Mutating a minibinder against a Mesorhizobium SRPBCC protein

The target was an SRPBCC domain-containing protein from Mesorhizobium.

Target sequence: MDRKLVEPDVSDRPHDTRVERVMSASCQAIYRSFTTDWEGWFALEGALIADPVLNGQLFFVVEHEGKRHPHYGRFLTLEPDRKVELTWLTGTDGTQGAETVLSVDLEPRAGGCTLTLIHRGFYDQEHADHHGKSWEQILAGLDKRLTN

Starting binder sequence: MSEERKRFSVSLRIPPSFKAIKEALKSALRELFGVDFDMLEPTKVDWTQEDMEAFARGLENQVRGLLGEELSDRVEVTLEGDIINIEIRRE

Co-folded model of the target and the binder:
Amino acid sequence: MDRKLVEPDVSDRPHDTRVERVMSASCQAIYRSFTTDWEGWFALEGALIADPVLNGQLFFVVEHEGKRHPHYGRFLTLEPDRKVELTWLTGTDGTQGAETVLSVDLEPRAGGCTLTLIHRGFYDQEHADHHGKSWEQILAGLDKRLTN
Amino acid sequence: MSEERKRFSVSLRIPPSFKAIKEALKSALRELFGVDFDMLEPTKVDWTQEDMEAFARGLENQVRGLLGEELSDRVEVTLEGDIINIEIRRE
């Protein structure tokens, strides 16, 4: 398979955030959560399209406080159990219509997995920081779900 | 004398037209650019207007990613109500 994948050019949107978390869940379980198994921890059930192939579509909806927040993206890098990279585009309260890039790197460790998340391509640091704080909470919730 | 410029224009109603959207895009992208396209069909049928708008933007991004940055302006996907309009140009 040819790797002729076009990543978004984020040079004019240089703001990013980085979250690192030692997860109790396995790298395999986390990888599945960021590729095929979005329902139940992030995506509203029944509203998921996830095609984890290069440039495959990712679409889902998050419902929060009676509002629907659709998310759309495409997969850029898929290294089983070790790395997933995808684009992340949401509305005004999220990425402001920008095609941002989410990179999740997974390193196995005794009793779990070290997860490093980098979310880049934001118009300003305030929105990047907001996403970083949200990711911290979301990842803690994911870890609890995967280990119960 | 004018020669036909290869372009593709379609207007489809999203639910229940997801299969038709997929097949039209597969055919057009193969003919205009020689590329293969596929998409999964959503199973949920009671989409809101906001969901349909996000699907149209996601579809546009997916096709543009397949074609690359130099050809990204050859694709436009717009939504008018529950009707998706797709234009693709060989240019």

All structures and changes in binding described here came from computation, not measurement.

The first trial changed binder Leu59 to Val, Gly65 to Ser and Leu66 to Ile, and the predicted effect on affinity was detrimental. All three lay in the second helix, grazing target Val6, Asn55, Gln57 and Arg74 between them. The variant could not be placed reliably on the target, so the cause remained unclear, and the starting design stayed the incumbent.

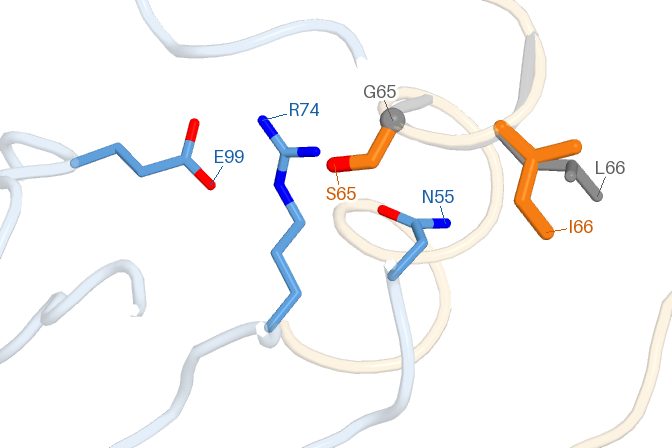
Gly65 to Ser and Leu66 to Ile, overlaid on the earlier pose near target Asn55, Arg74 and Glu99, with old side chains gray, new ones orange and target residues blue. Dashes in these pictures mark polar contacts in a single prediction; the discussion ignores those that don't recur across predictions.

Once binder Ala54 was changed to Ile, binding was expected to increase greatly. The alanine, in the second helix, had rested against target Pro70 and Tyr72; isoleucine kept Pro70 and reached Leu89 and Thr90. Elsewhere, the backbone of binder Leu40 gained a hydrogen bond to target Gln57, binder Thr43 gained one to the backbone of target Gly46, and binder Asp51 met target Pro70. The larger, branched side chain probably filled a mostly nonpolar space that a methyl group could not. This variant became the incumbent.

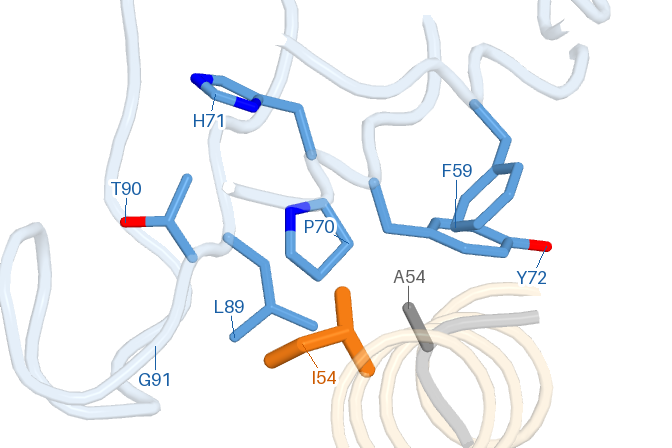
Ala54 to Ile among target Pro70, Tyr72, Leu89 and Thr90.

The binder mutations Gly58 to Gln, Leu59 to Phe and Leu66 to Phe sharply reduced predicted affinity. Positions 58 and 59 had brushed target Tyr72, and position 66 target Arg3, Lys4 and Asn55. Added bulk may have crowded the helix against the target, although no dependable pose emerged to show it.

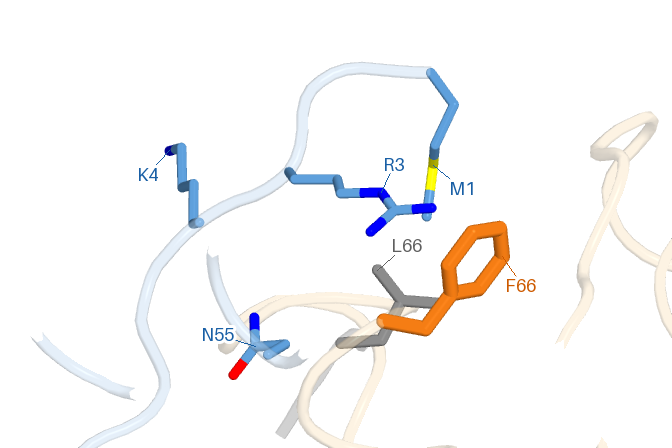
Leu66 to Phe beside target Met1, Arg3, Lys4 and Asn55.

Computed affinity following binder Glu41 to Asp, Thr48 to Phe, Gln62 to Thr and Gly65 to Arg turned out much lower. Only Gln62 had been closely engaged, hydrogen bonding to target Asn55 and Tyr72 and lying against Gln57. The shorter threonine might not span that distance, but with four mutations and an uncertain placement, the loss could not be assigned.

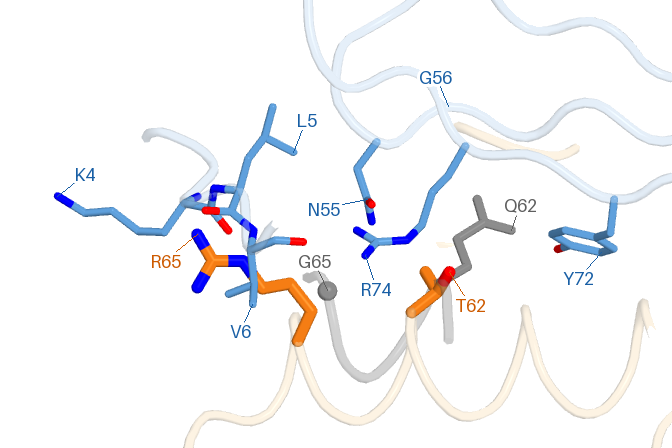
Gly65 to Arg and Gln62 to Thr, overlaid on the earlier pose near target Val6, Asn55, Tyr72 and Arg74.

A binder variant carrying Phe55 to Tyr, Leu66 to Ala and Glu69 to Ala had higher predicted affinity than the incumbent. Tyrosine kept the aromatic packing against target Phe59 and Tyr72, both alanines stayed peripheral, and binder Thr43 lost its hydrogen bond to target Gly46. These contacts did not explain the gain. All three mutations were carried forward.

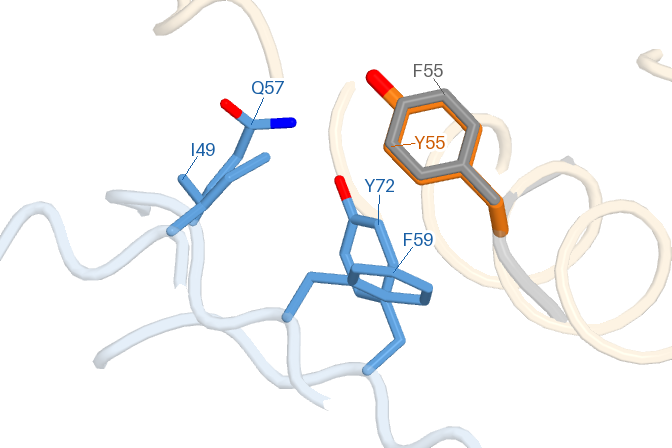
Phe55 to Tyr beside target Ile49, Gln57, Phe59 and Tyr72.

With binder Leu40 to Arg, Pro42 to Val and Leu59 to Phe in place, modelled binding fell steeply. Arginine still touched target Ile49 but lost leucine's contact with target Asp51 and its backbone hydrogen bond to Gln57. Valine gave up proline's hold on Ile49, while position 59 remained marginal. Loosening of this binder loop was a plausible cause.

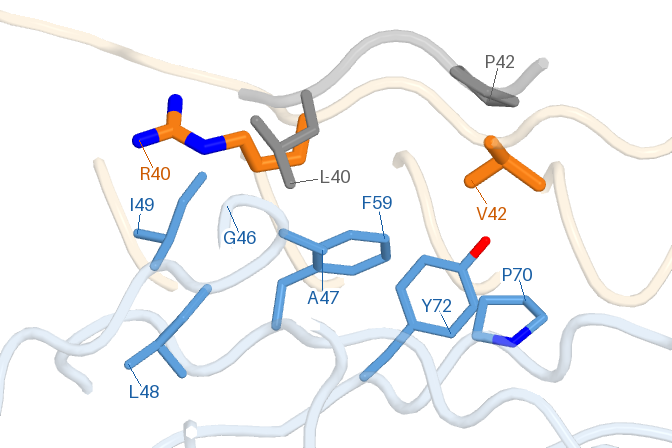
Leu40 to Arg and Pro42 to Val near target Gly46, Ala47 and Ile49, with the old binder overlaid on the new pose.

The predicted effect of binder Leu40 to Phe, Glu41 to Asp, Asp51 to Glu and Gly65 to Glu was strongly detrimental. Glu65 formed salt bridges with target Arg3 and Arg74, and Glu51 preserved the one with target Arg68, but Phe40 lost target Ile49 and the hydrogen bond to Gln57. Exposed ion pairs often barely repay the cost of shedding water, and may not have offset the lost loop contacts.

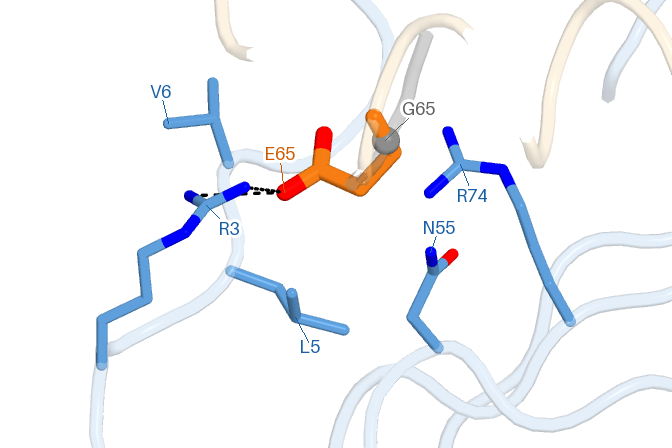
Gly65 to Glu among target Arg3, Leu5, Asn55 and Arg74.

Once binder Ser72 was changed to Ala, binding was expected to decrease relative to the incumbent. This loop position lost a faint contact with target Val6, while binder Thr48 settled against target Arg68. Neither change clearly accounted for the decline.

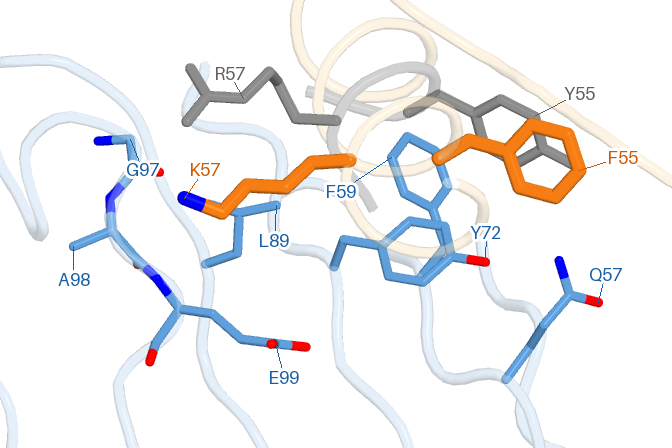
Ser72 to Ala near target Val6.

The binder mutation Ala20 to Lys reduced predicted affinity. This site in the first helix made no lasting contact with the target in either form. Binder Lys44, Trp47 and Thr48 even gained contacts with target Gly46, Ile49 and Arg68, respectively, leaving the loss unexplained.

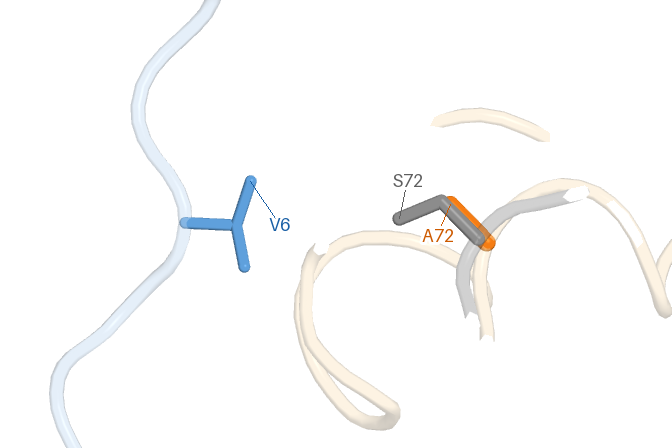

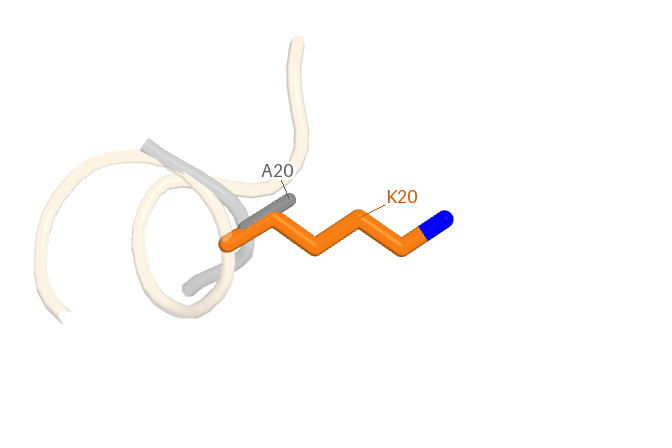

Ala20 to Lys, with no target residue close enough to draw.

Modelled affinity following binder Pro42 to Asp, Gln62 to Tyr, Gly65 to Ser and Ala66 to Ile turned out far lower. Aspartate only skimmed target Ile49, a poor partner for a charged group. Tyr62 still lay against target Gln57 but lacked glutamine's hydrogen bonds to Asn55 and Tyr72, and binder Glu50 left target Pro70. A closer contact between Ser65 and target Val6 apparently did not compensate.

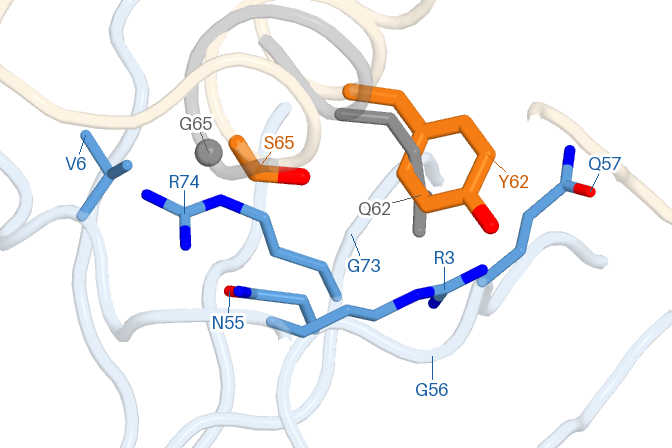
Gln62 to Tyr and Gly65 to Ser near target Val6, Asn55, Gln57 and Arg74.

A binder variant carrying Ile54 to Tyr, Arg57 to Lys, Gln62 to Lys and Gly65 to Ala had much lower predicted affinity than the incumbent. Ile54 had fitted against target Pro70, His71 and Thr90, Arg57 had leaned on target Leu89, and Gln62 had supplied hydrogen bonds. With all three replaced and no trustworthy pose, no single cause could be identified.

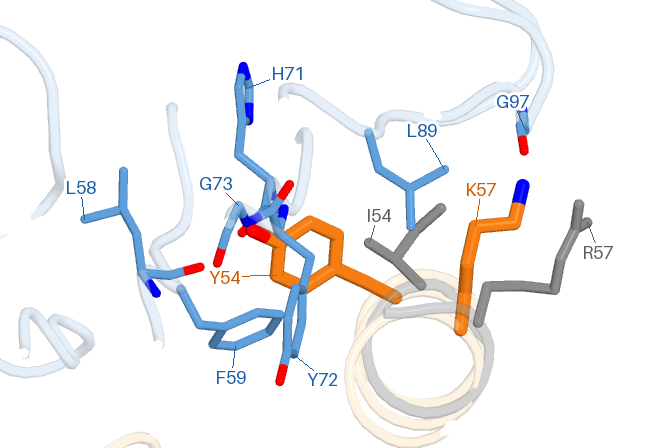
Ile54 to Tyr and Arg57 to Lys, overlaid on the earlier pose near target His71, Tyr72, Leu89 and Gly97.

With binder Pro42 to Ile, Gln62 to Asn and Ala69 to Tyr in place, computed binding fell sharply. The variant's position on the target was uncertain. Asparagine keeps glutamine's amide but is one carbon shorter, and may have fallen short of target Tyr72; disturbing proline's fit against target Ile49 could equally have mattered.

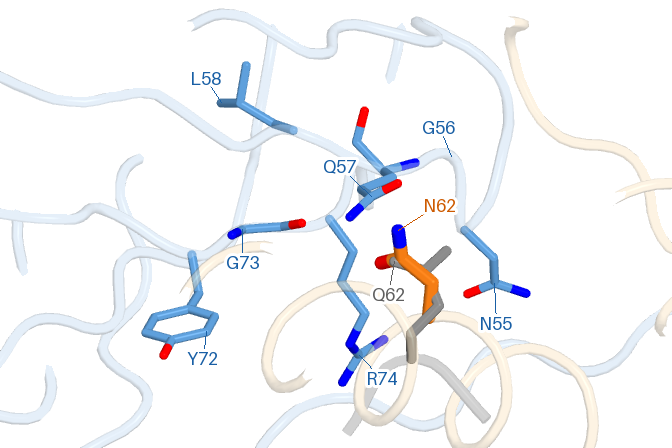
Gln62 to Asn among target Asn55, Gln57, Tyr72 and Arg74.

The predicted effect of binder Ile14 to Phe, Ala20 to Lys, Asp36 to Thr and Leu71 to His was beneficial. None of these sites touched the target consistently, before or after. Binder Arg57 gained a contact with target Gly97, while binder Asp51 lost its salt bridge to target Arg68. The benefit was presumably indirect and could not be credited to one mutation, particularly as Lys20 alone had been unfavorable. All four passed into the new incumbent.

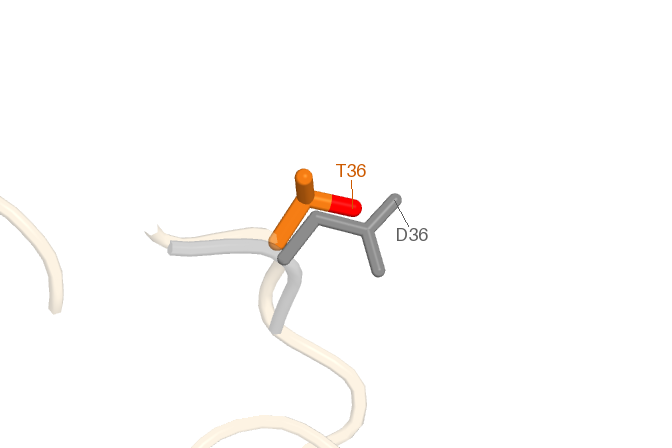
Asp36 to Thr, with no target residue close enough to draw.

Once the binder carried Pro42 to Asp, Ile54 to Leu, Tyr55 to His and Arg57 to Lys, binding was expected to decrease greatly. The pose shifted, and although Leu54, His55 and Gln62 found new contacts, His55 left target Phe59 and Lys57 lost target Leu89 and a hydrogen bond to the backbone of Gly97. In the binder loop, positions 40, 42, 44 and 47 parted from target Asp51, Ile49, Ala47 and Phe59, respectively. These losses probably outweighed the gains.

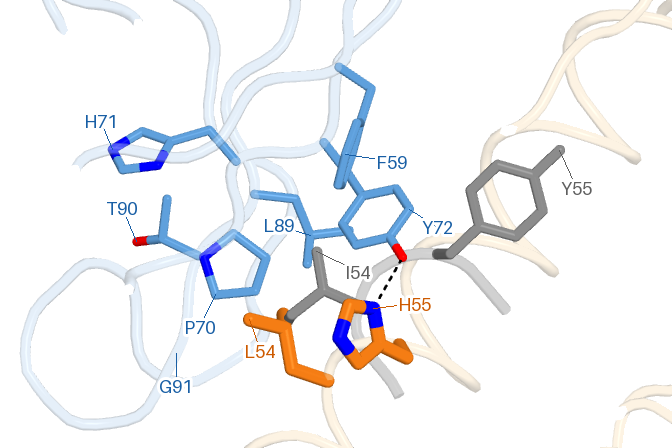
Ile54 to Leu and Tyr55 to His among target Phe59, Pro70, Tyr72 and Thr90.

The binder mutation Thr36 to Asp was roughly neutral for predicted affinity. Neither residue engaged the target, and the reversal suggested that threonine had contributed little to the earlier gain. The incumbent kept Thr36.

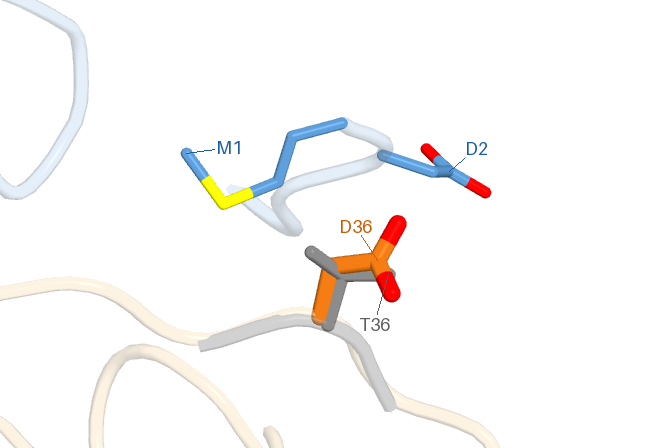
Thr36 to Asp, with target Met1 and Asp2.

Predicted affinity following binder Ile54 to Glu turned out far lower. Isoleucine had sat against target Pro70 and Thr90, whereas the glutamate variant had no reliable pose. A carboxylate would probably be costly to bury against this largely nonpolar patch.

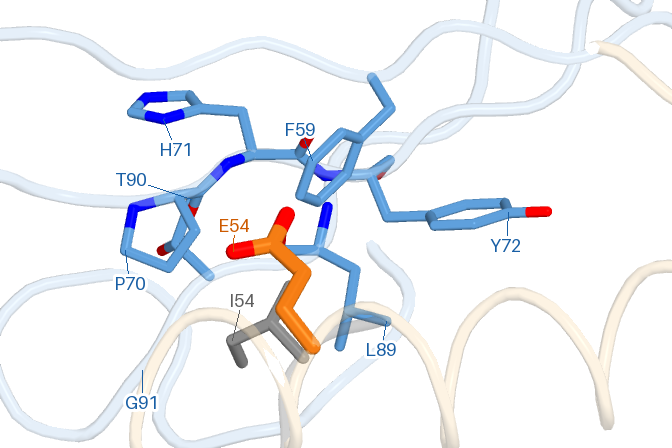
Ile54 to Glu, overlaid on the earlier pose near target Pro70, Tyr72, Leu89 and Thr90.

The best design overall combined Ile14 to Phe, Ala20 to Lys, Asp36 to Thr, Ala54 to Ile, Phe55 to Tyr, Leu66 to Ala, Glu69 to Ala and Leu71 to His. It was predicted to bind far better than the starting design, through a confidently modelled interface.

Final binder sequence: MSEERKRFSVSLRFPPSFKKIKEALKSALRELFGVTFDMLEPTKVDWTQEDMEIYARGLENQVRGALGAEHSDRVEVTLEGDIINIEIRRE

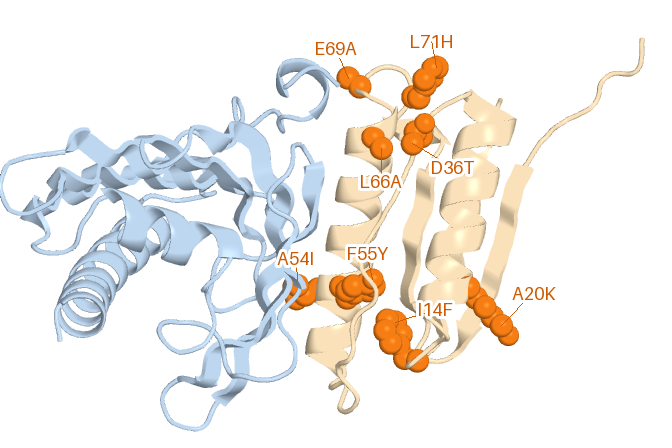
The whole final complex, with the target pale blue, the binder pale orange and side chains that differ from the start as orange spheres.

The predictions favored a binder whose second helix covered the target surface around Phe59, Pro70, Tyr72, Leu89 and Thr90, while the preceding loop held target Ile49. The clearest preference was for a branched hydrophobic side chain at binder position 54, where isoleucine far surpassed alanine and glutamate in single mutations. Around it, the favored binder set the aromatic Trp47 and Tyr55 against target Phe59, the long Arg57 against target Leu89 and Gly97, and Gln62 within hydrogen-bonding reach of target Asn55 and Tyr72. Its nonpolar Leu40 and Pro42 covered target Ile49.

The predictions disfavored a negative charge at binder position 54, and every variant that replaced binder Leu40, Pro42, Arg57, Leu59, Gln62 or Gly65, although those six were only ever changed alongside other residues. Extra salt bridges or contacts did not reliably raise predicted affinity, and appeared a poor trade wherever they came at the expense of the loop's nonpolar packing or the hydrogen bonds of Gln62.